# Antibody mutations against a FixG immunoglobulin-like domain

The target is a FixG C-terminal immunoglobulin-like domain-containing protein from Bacillota: MKKKRRRISGTGRTTLSPVDGGKTGKIQPVLQYQKPFSRPGSLTELFLLLKNNTSRRVEGWLTITPPPRWGIEPGKRLMIAIRPGGTIMAEFYLATPDLPGPGPHLLQITVTERNDLLAEAAFDLRAGLLFPVDG

The starting antibody Fv, with heavy (HC) and light (LC) chains each numbered sequentially: VH: QVQLVQSGAEVKKPGSSVKVSCEASGVTFFNSYISWVRQAPGQGLEWMGGIDLDNGKTNYAQKFQGRVTITADGLTSTVYMELSRLRSEDTAVYFCARQNLYIPDLDGPGVIWGQGTMVTVSA VL: DIQMTQSPSSLSASVGDRVTITCRASQSIFSQLNWYQQKPGKAPSLLIFSASFLDSGVPSRFSGSGSGTDFTLTISSLQPEDFATYYCQQRRNYPWTFGQGTKVEIK

Predicted complex (target, then binder):
Amino acid sequence: MKKKRRRISGTGRTTLSPVDGGKTGKIQPVLQYQKPFSRPGSLTELFLLLKNNTSRRVEGWLTITPPPRWGIEPGKRLMIAIRPGGTIMAEFYLATPDLPGPGPHLLQITVTERNDLLAEAAFDLRAGLLFPVDG
Amino acid sequence: QVQLVQSGAEVKKPGSSVKVSCEASGVTFFNSYISWVRQAPGQGLEWMGGIDLDNGKTNYAQKFQGRVTITADGLTSTVYMELSRLRSEDTAVYFCARQNLYIPDLDGPGVIWGQGTMVTVSA
Amino acid sequence: DIQMTQSPSSLSASVGDRVTITCRASQSIFSQLNWYQQKPGKAPSLLIFSASFLDSGVPSRFSGSGSGTDFTLTISSLQPEDFATYYCQQRRNYPWTFGQGTKVEIK
């Protein structure tokens, strides 16, 4: 008897939620990645999902602030639009410095619409996600 | 509603040029990229080039560099692809396609295609 | 330029079969890979974007996986309407090259 193999999602993405103090009531941010950084100075792809929990269209700006001296591509500030109850996914890359240092490595984001702050959150990019810290 | 409508079929002689239009109704110019993709009869898809509608920057596949020009007219929301020095090998259906460059909308179509424009190059 | 190699070039399968199509990039494209379905006489339609995200309205029997250089499109239970040619496309670097296509024929 041949048993059909149940299909498994091939995404393999790891999800990070914002650290304490995230303000996710109107726009809910979630960060995802498939592969951690392979080595110091390397690049990895990240996905920032933004869910619009309001009943109206949001048109505004996403600002992504990497830790000091880290690289970001395509840029720090992107124009966005999110339909009511909808989700967008900002695709971007981070590059570590060669020596990222011991401090917390926070990726900070805000979503603003005109003068209104709709989201403010931070994600901890722990050294373990960058590269193994044990010997 | 985003919709791409292309100009009609063309019959051209070798050595001439063709200019295909792609009218992009409902497209906002931020975060939008328009690609031109062709398909010769019985063949696969071939990316020719495209234009970033945010900043007007073009990119061309090396095979078409020097023969293809892609432009956009913001007043009419129309993108054009012009291919010069036509040869019989350029006989193909030419498609325009629009996608978000950096920020996909997970609740809408990720890539929208025009209906295609047949260009026939014959003596 | 990044070369995209699809395998197989064509295949025949029965309704209900699990179909797997692979795409290999000549250098890392991270997850910047789209899968398209094209039926004769029609424009292509997007199935999968960013390697693993199902486009709106695409049946759940389609799935995509992979990152880096090796990618897979899977149809878990082939249906008669899945007779088509499938293409991968990378969009990491210009030119945004396509694979050569995989024709799926229903027996």

All structures and effects here come from computed predictions, not measurements.

1. Does lysine in place of LC Ser52 improve binding? No, a large regression is predicted. This CDR-L2 serine hydrogen-bonds to target Arg13, and the variant has no reliable pose. Lysine may be too long here, and its charge could repel the arginine.

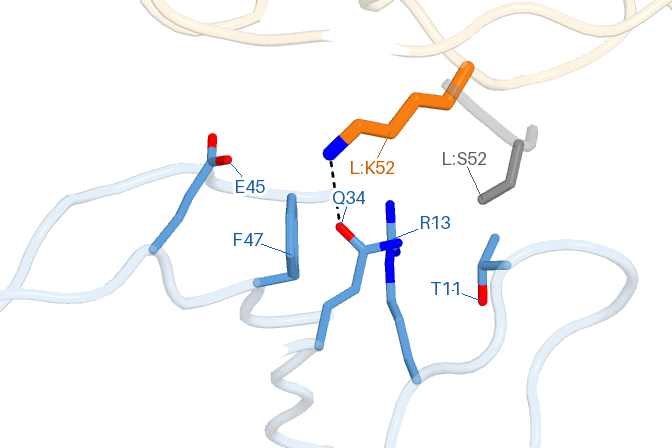
Lysine in place of LC Ser52 near target Arg13, with the old side chain gray, the new orange and target residues blue. Each close-up shows one of several predicted models, with close polar atoms joined by dashes; some don't hold up in repeat predictions, and the text doesn't count them.

2. What is the expected effect of threonine in place of HC Ile103? It should greatly diminish binding. This CDR-H3 isoleucine rests against target Leu78 and Ile88. The variant cannot be placed with confidence, but a smaller, polar side chain probably suits that hydrophobic patch poorly.

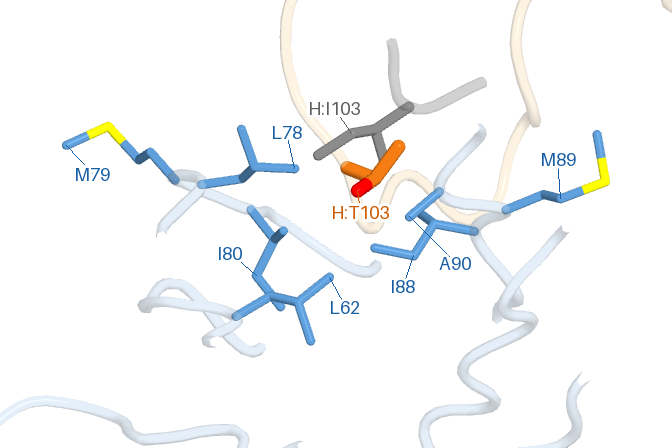
Threonine in place of HC Ile103, overlaid on the earlier pose, near target Leu78 and Ile88.

3. With tyrosine in place of LC Ser52, would the binder hold on more firmly? No, far less firmly, the prediction says. No dependable pose emerges. Two dissimilar large residues have now fared badly, suggesting that the spot beside target Arg13 needs serine's small size.

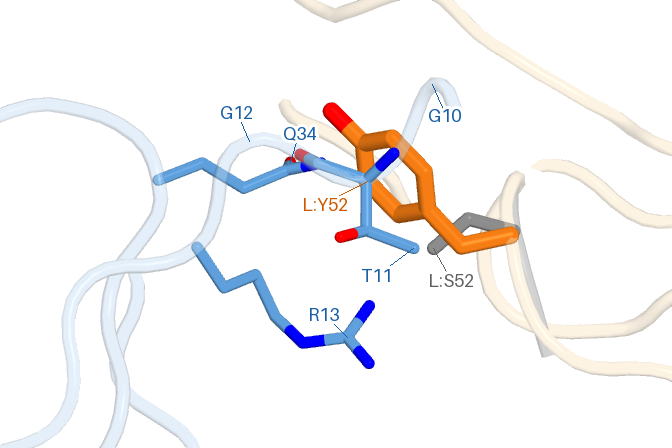
Tyrosine in place of LC Ser52, overlaid on the earlier pose, near target Arg13.

4. Does phenylalanine in place of HC Gly110 gain or lose affinity? It is predicted to lose a great deal. The glycine makes no lasting target contact and the variant's pose is uncertain, so contacts offer no explanation. CDR-H3 may need glycine's flexibility to take its shape.

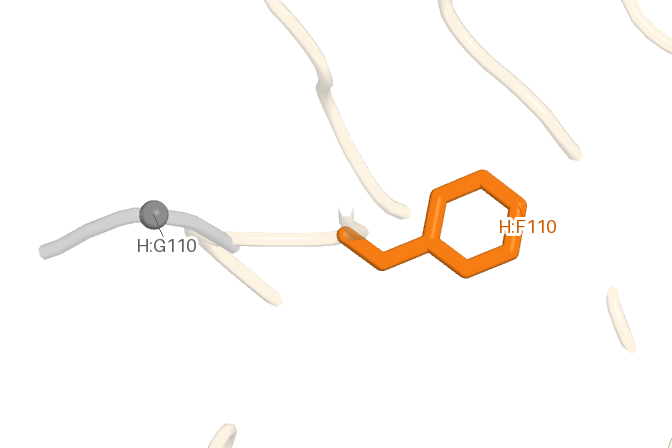
Phenylalanine in place of HC Gly110, overlaid on the earlier pose, with no target residue close enough to draw.

5. Is asparagine in place of HC Leu106 a gain-of-affinity mutation? No, it sharply reduces predicted affinity. This CDR-H3 leucine lies against target Leu49, Thr87 and Met89 and hydrogen-bonds to Thr87 backbone to backbone. The variant finds no convincing pose, plausibly because an amide is too polar for that surface.

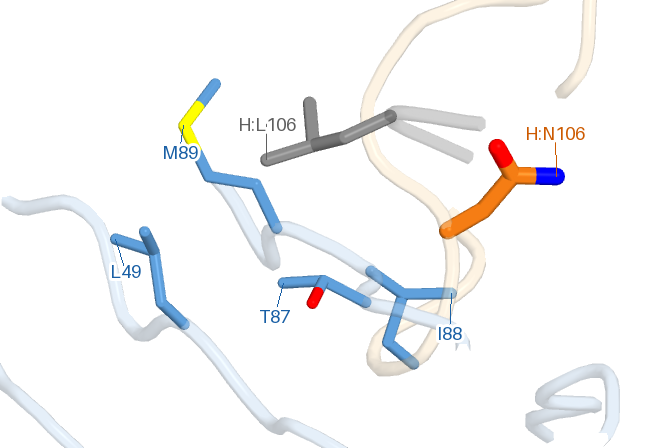
Asparagine in place of HC Leu106, overlaid on the earlier pose, near target Leu49, Thr87 and Met89.

6. How does binding shift, if at all, with threonine in place of LC Phe30? It shifts steeply downward in the prediction. The CDR-L1 ring covers target Leu43, Glu45 and Tyr93. The variant's placement is unresolved, but threonine is probably too small to span them.

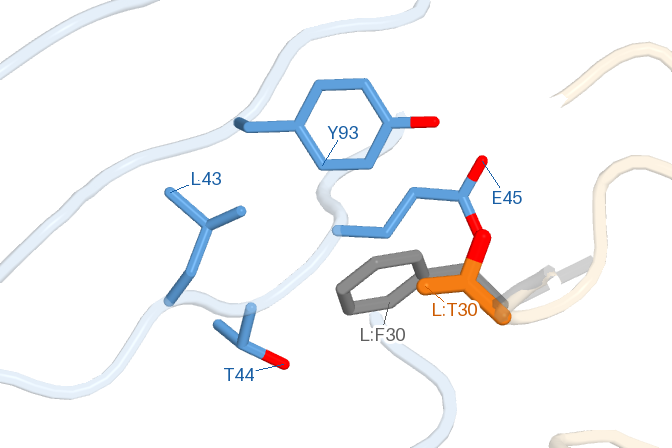
Threonine in place of LC Phe30, overlaid on the earlier pose, near target Leu43, Glu45 and Tyr93.

7. Does valine in place of HC Tyr102 represent an improvement? No, a regression is predicted. In CDR-H3, the tyrosine leans on target Pro74 and forms a backbone hydrogen bond with Glu91. Valine loses both, only grazing Leu78, Met89 and Glu91. Its short, branched side chain may lack the reach or unsettle the backbone.

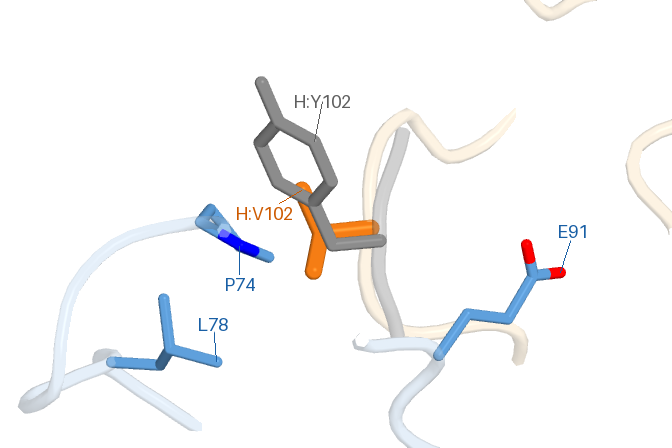
Valine in place of HC Tyr102, near target Pro74, Leu78 and Glu91.

8. What should leucine in place of LC Phe49 do to binding? It is expected to enhance it. Either residue at this framework position only brushes target Met89, so the contacts do not explain the gain. This variant becomes the current lead.

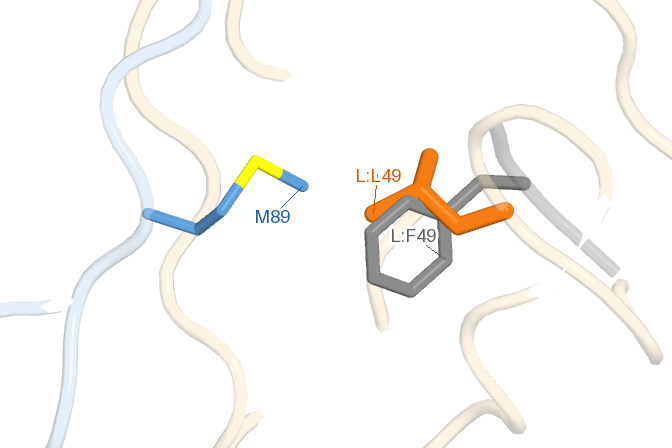
Leucine in place of LC Phe49, near target Met89.

9. Would tyrosine in place of LC Ser50 give a firmer hold? No, the modelled hold is much weaker. The CDR-L2 serine's hydrogen bond to target Glu91 gives way to ring contacts with Phe47, Met89 and Glu91. Meanwhile, HC Tyr102 loses its contacts with target Pro74 and Glu91, and LC Gln32 its hydrogen bond to Glu45. The bulky ring seems to displace its neighbors.

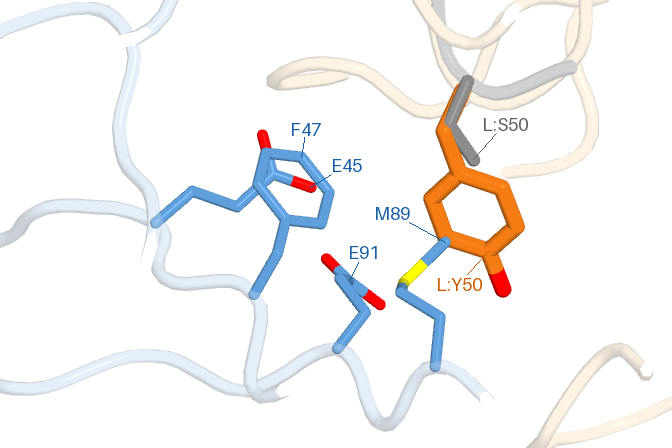
Tyrosine in place of LC Ser50, near target Phe47, Met89 and Glu91.

10. Is affinity gained or lost with asparagine in place of HC Asp107? Neither; predicted affinity is roughly conserved. Both CDR-H3 residues touch target Arg83 and Gly86 and hydrogen-bond to the Thr87 backbone, so the negative charge appears dispensable. The current lead keeps aspartate.

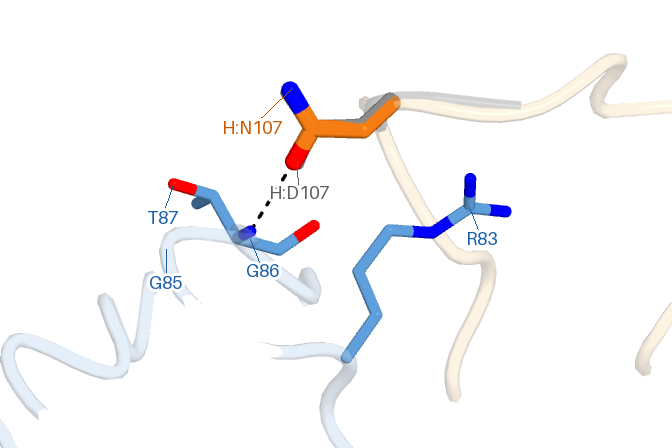
Asparagine in place of HC Asp107, near target Arg83, Gly86 and Thr87.

11. Does arginine in place of LC Gln32 raise affinity? Yes, predicted affinity improves. In the current lead, this CDR-L1 glutamine hydrogen-bonds to target Glu45 and Glu91. Arginine forms salt bridges with both, lies against them and Tyr93, and hydrogen-bonds to Tyr93. LC Ser67 also gains contact with target Gln34. A long, positive side chain appears to complement the paired glutamates, and the mutation is carried forward.

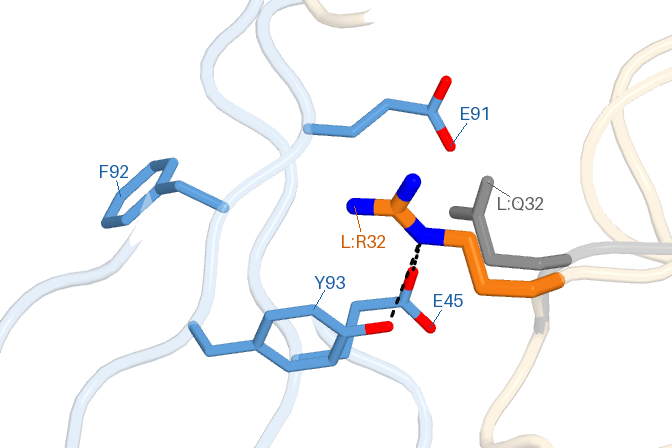
Arginine in place of LC Gln32, near target Glu45, Glu91 and Tyr93.

12. Which way, if either, does leucine in place of HC Phe30 move binding? Predicted binding hardly moves. The CDR-H1 phenylalanine touches target Met79 and Ile80, while leucine reaches only Met79, so the Ile80 contact seems to matter little. Phenylalanine stays.

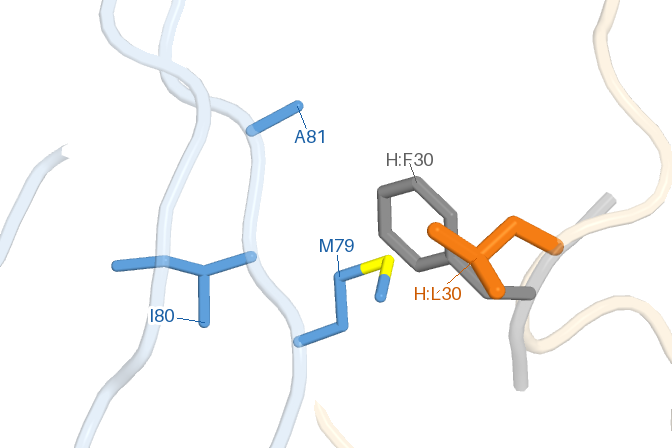
Leucine in place of HC Phe30, near target Met79 and Ile80.

13. Is arginine in place of LC Phe53 an improvement? No, it is a predicted regression. The CDR-L2 ring nestles among target Arg13, Phe47, Leu49 and Met89. Arginine retains only the Met89 packing and brings its charge close to Arg13. HC Leu106 also loses target Leu49, and LC Arg32 loses Glu45. These costs apparently outweigh a new hydrogen bond from the LC Ser50 backbone to target Arg13 and a salt bridge from LC Arg92 to target Glu73.

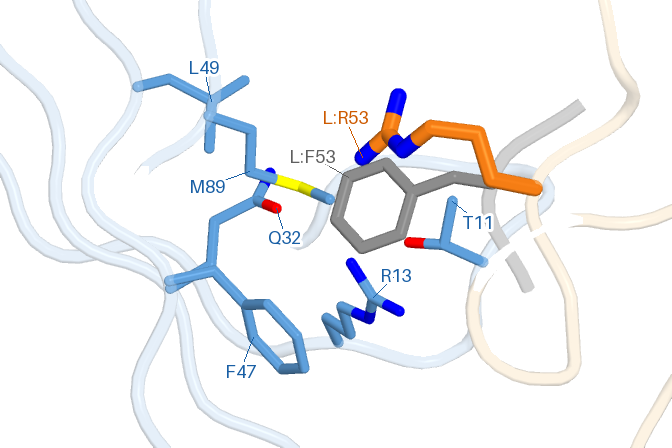
Arginine in place of LC Phe53, near target Arg13, Phe47, Leu49 and Met89.

14. What effect is expected from asparagine in place of LC Arg32? It should diminish binding. Asparagine keeps the hydrogen bond to target Tyr93 but gives up the packing and both salt bridges, and LC Ser67 leaves target Gln34. As with glutamine, a shorter, neutral amide seems a poorer partner for the glutamates.

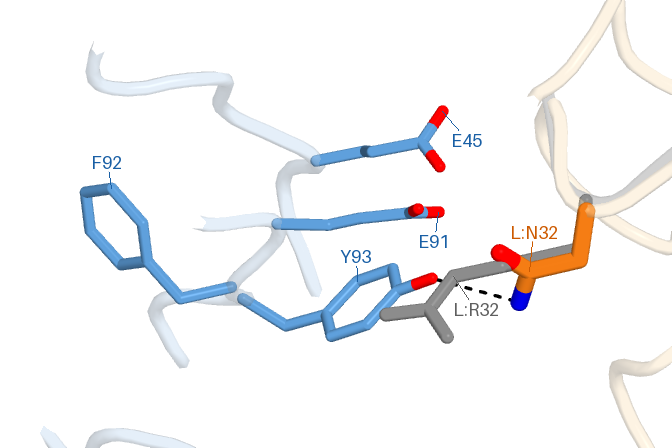
Asparagine in place of LC Arg32, near target Glu45, Glu91 and Tyr93.

15. With lysine in place of HC Pro104, would the binder grip more firmly? Yes, more firmly, by prediction. Lysine preserves this CDR-H3 position's packing and backbone hydrogen bond with target Met89 and adds a salt bridge to Glu91. That charge pair probably outweighs the loss of the hydrogen bond between LC Arg32 and target Tyr93. The variant becomes the current lead.

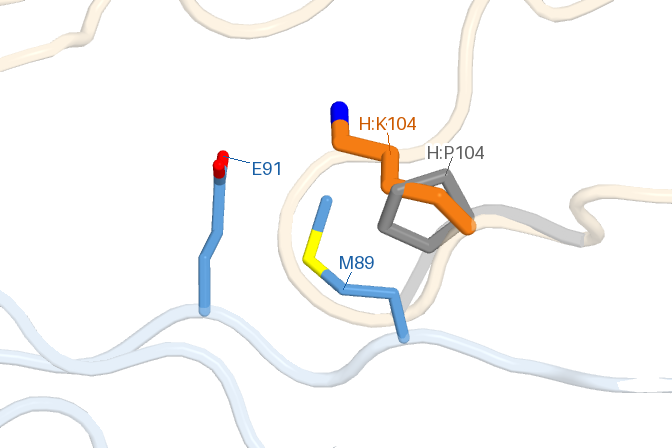
Lysine in place of HC Pro104, near target Met89 and Glu91.

16. Does glutamate in place of HC Tyr102 gain or lose affinity? Neither; computed affinity is about the same. Unlike valine, glutamate maintains the contact with target Pro74 and the backbone hydrogen bond with Glu91. Keeping these seems to matter more than having a ring. Tyrosine is retained.

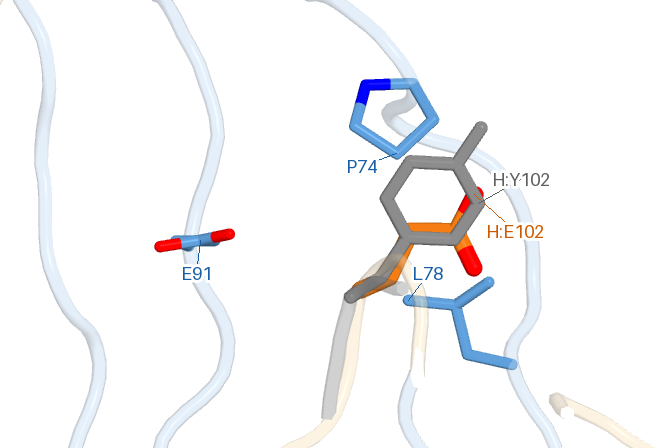
Glutamate in place of HC Tyr102, near target Pro74 and Glu91.

The best design overall carries LC Leu49, LC Arg32 and HC Lys104. It has a confidently modelled interface and is predicted to bind far better than the starting antibody.

Its sequence is: VH: QVQLVQSGAEVKKPGSSVKVSCEASGVTFFNSYISWVRQAPGQGLEWMGGIDLDNGKTNYAQKFQGRVTITADGLTSTVYMELSRLRSEDTAVYFCARQNLYIKDLDGPGVIWGQGTMVTVSA VL: DIQMTQSPSSLSASVGDRVTITCRASQSIFSRLNWYQQKPGKAPSLLILSASFLDSGVPSRFSGSGSGTDFTLTISSLQPEDFATYYCQQRRNYPWTFGQGTKVEIK

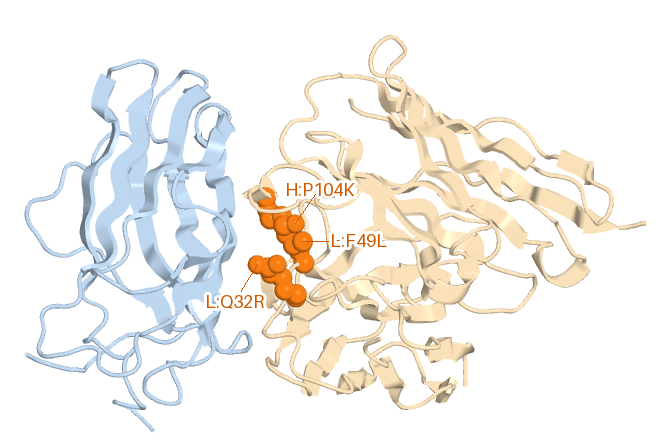
The final complex, with the target pale blue, the binder pale orange and the mutated side chains as orange spheres.

Against this target, the predictions favor a CDR-H3 whose backbone pairs with the strand bearing target Thr87, Met89 and Glu91. Hydrophobic side chains flank that pairing: HC Ile103 against target Leu78 and Ile88, and HC Leu106 against target Leu49 and Met89. Long, positive residues are preferred at LC 32 and HC 104, facing target Glu45 and Glu91. Aromatic rings suit LC 30, beside target Leu43 and Tyr93, and LC 53, beside target Phe47 and Met89. Small serines suit LC 50 and LC 52, and leucine is preferred to phenylalanine at LC 49.

There is some latitude at HC 30 (phenylalanine or leucine), HC 107 (aspartate or asparagine) and HC 102 (tyrosine or glutamate, but not valine). The predictions argue against polar replacements on the hydrophobic patches, positive charge near target Arg13, and bulk at LC 50, LC 52 or HC 110.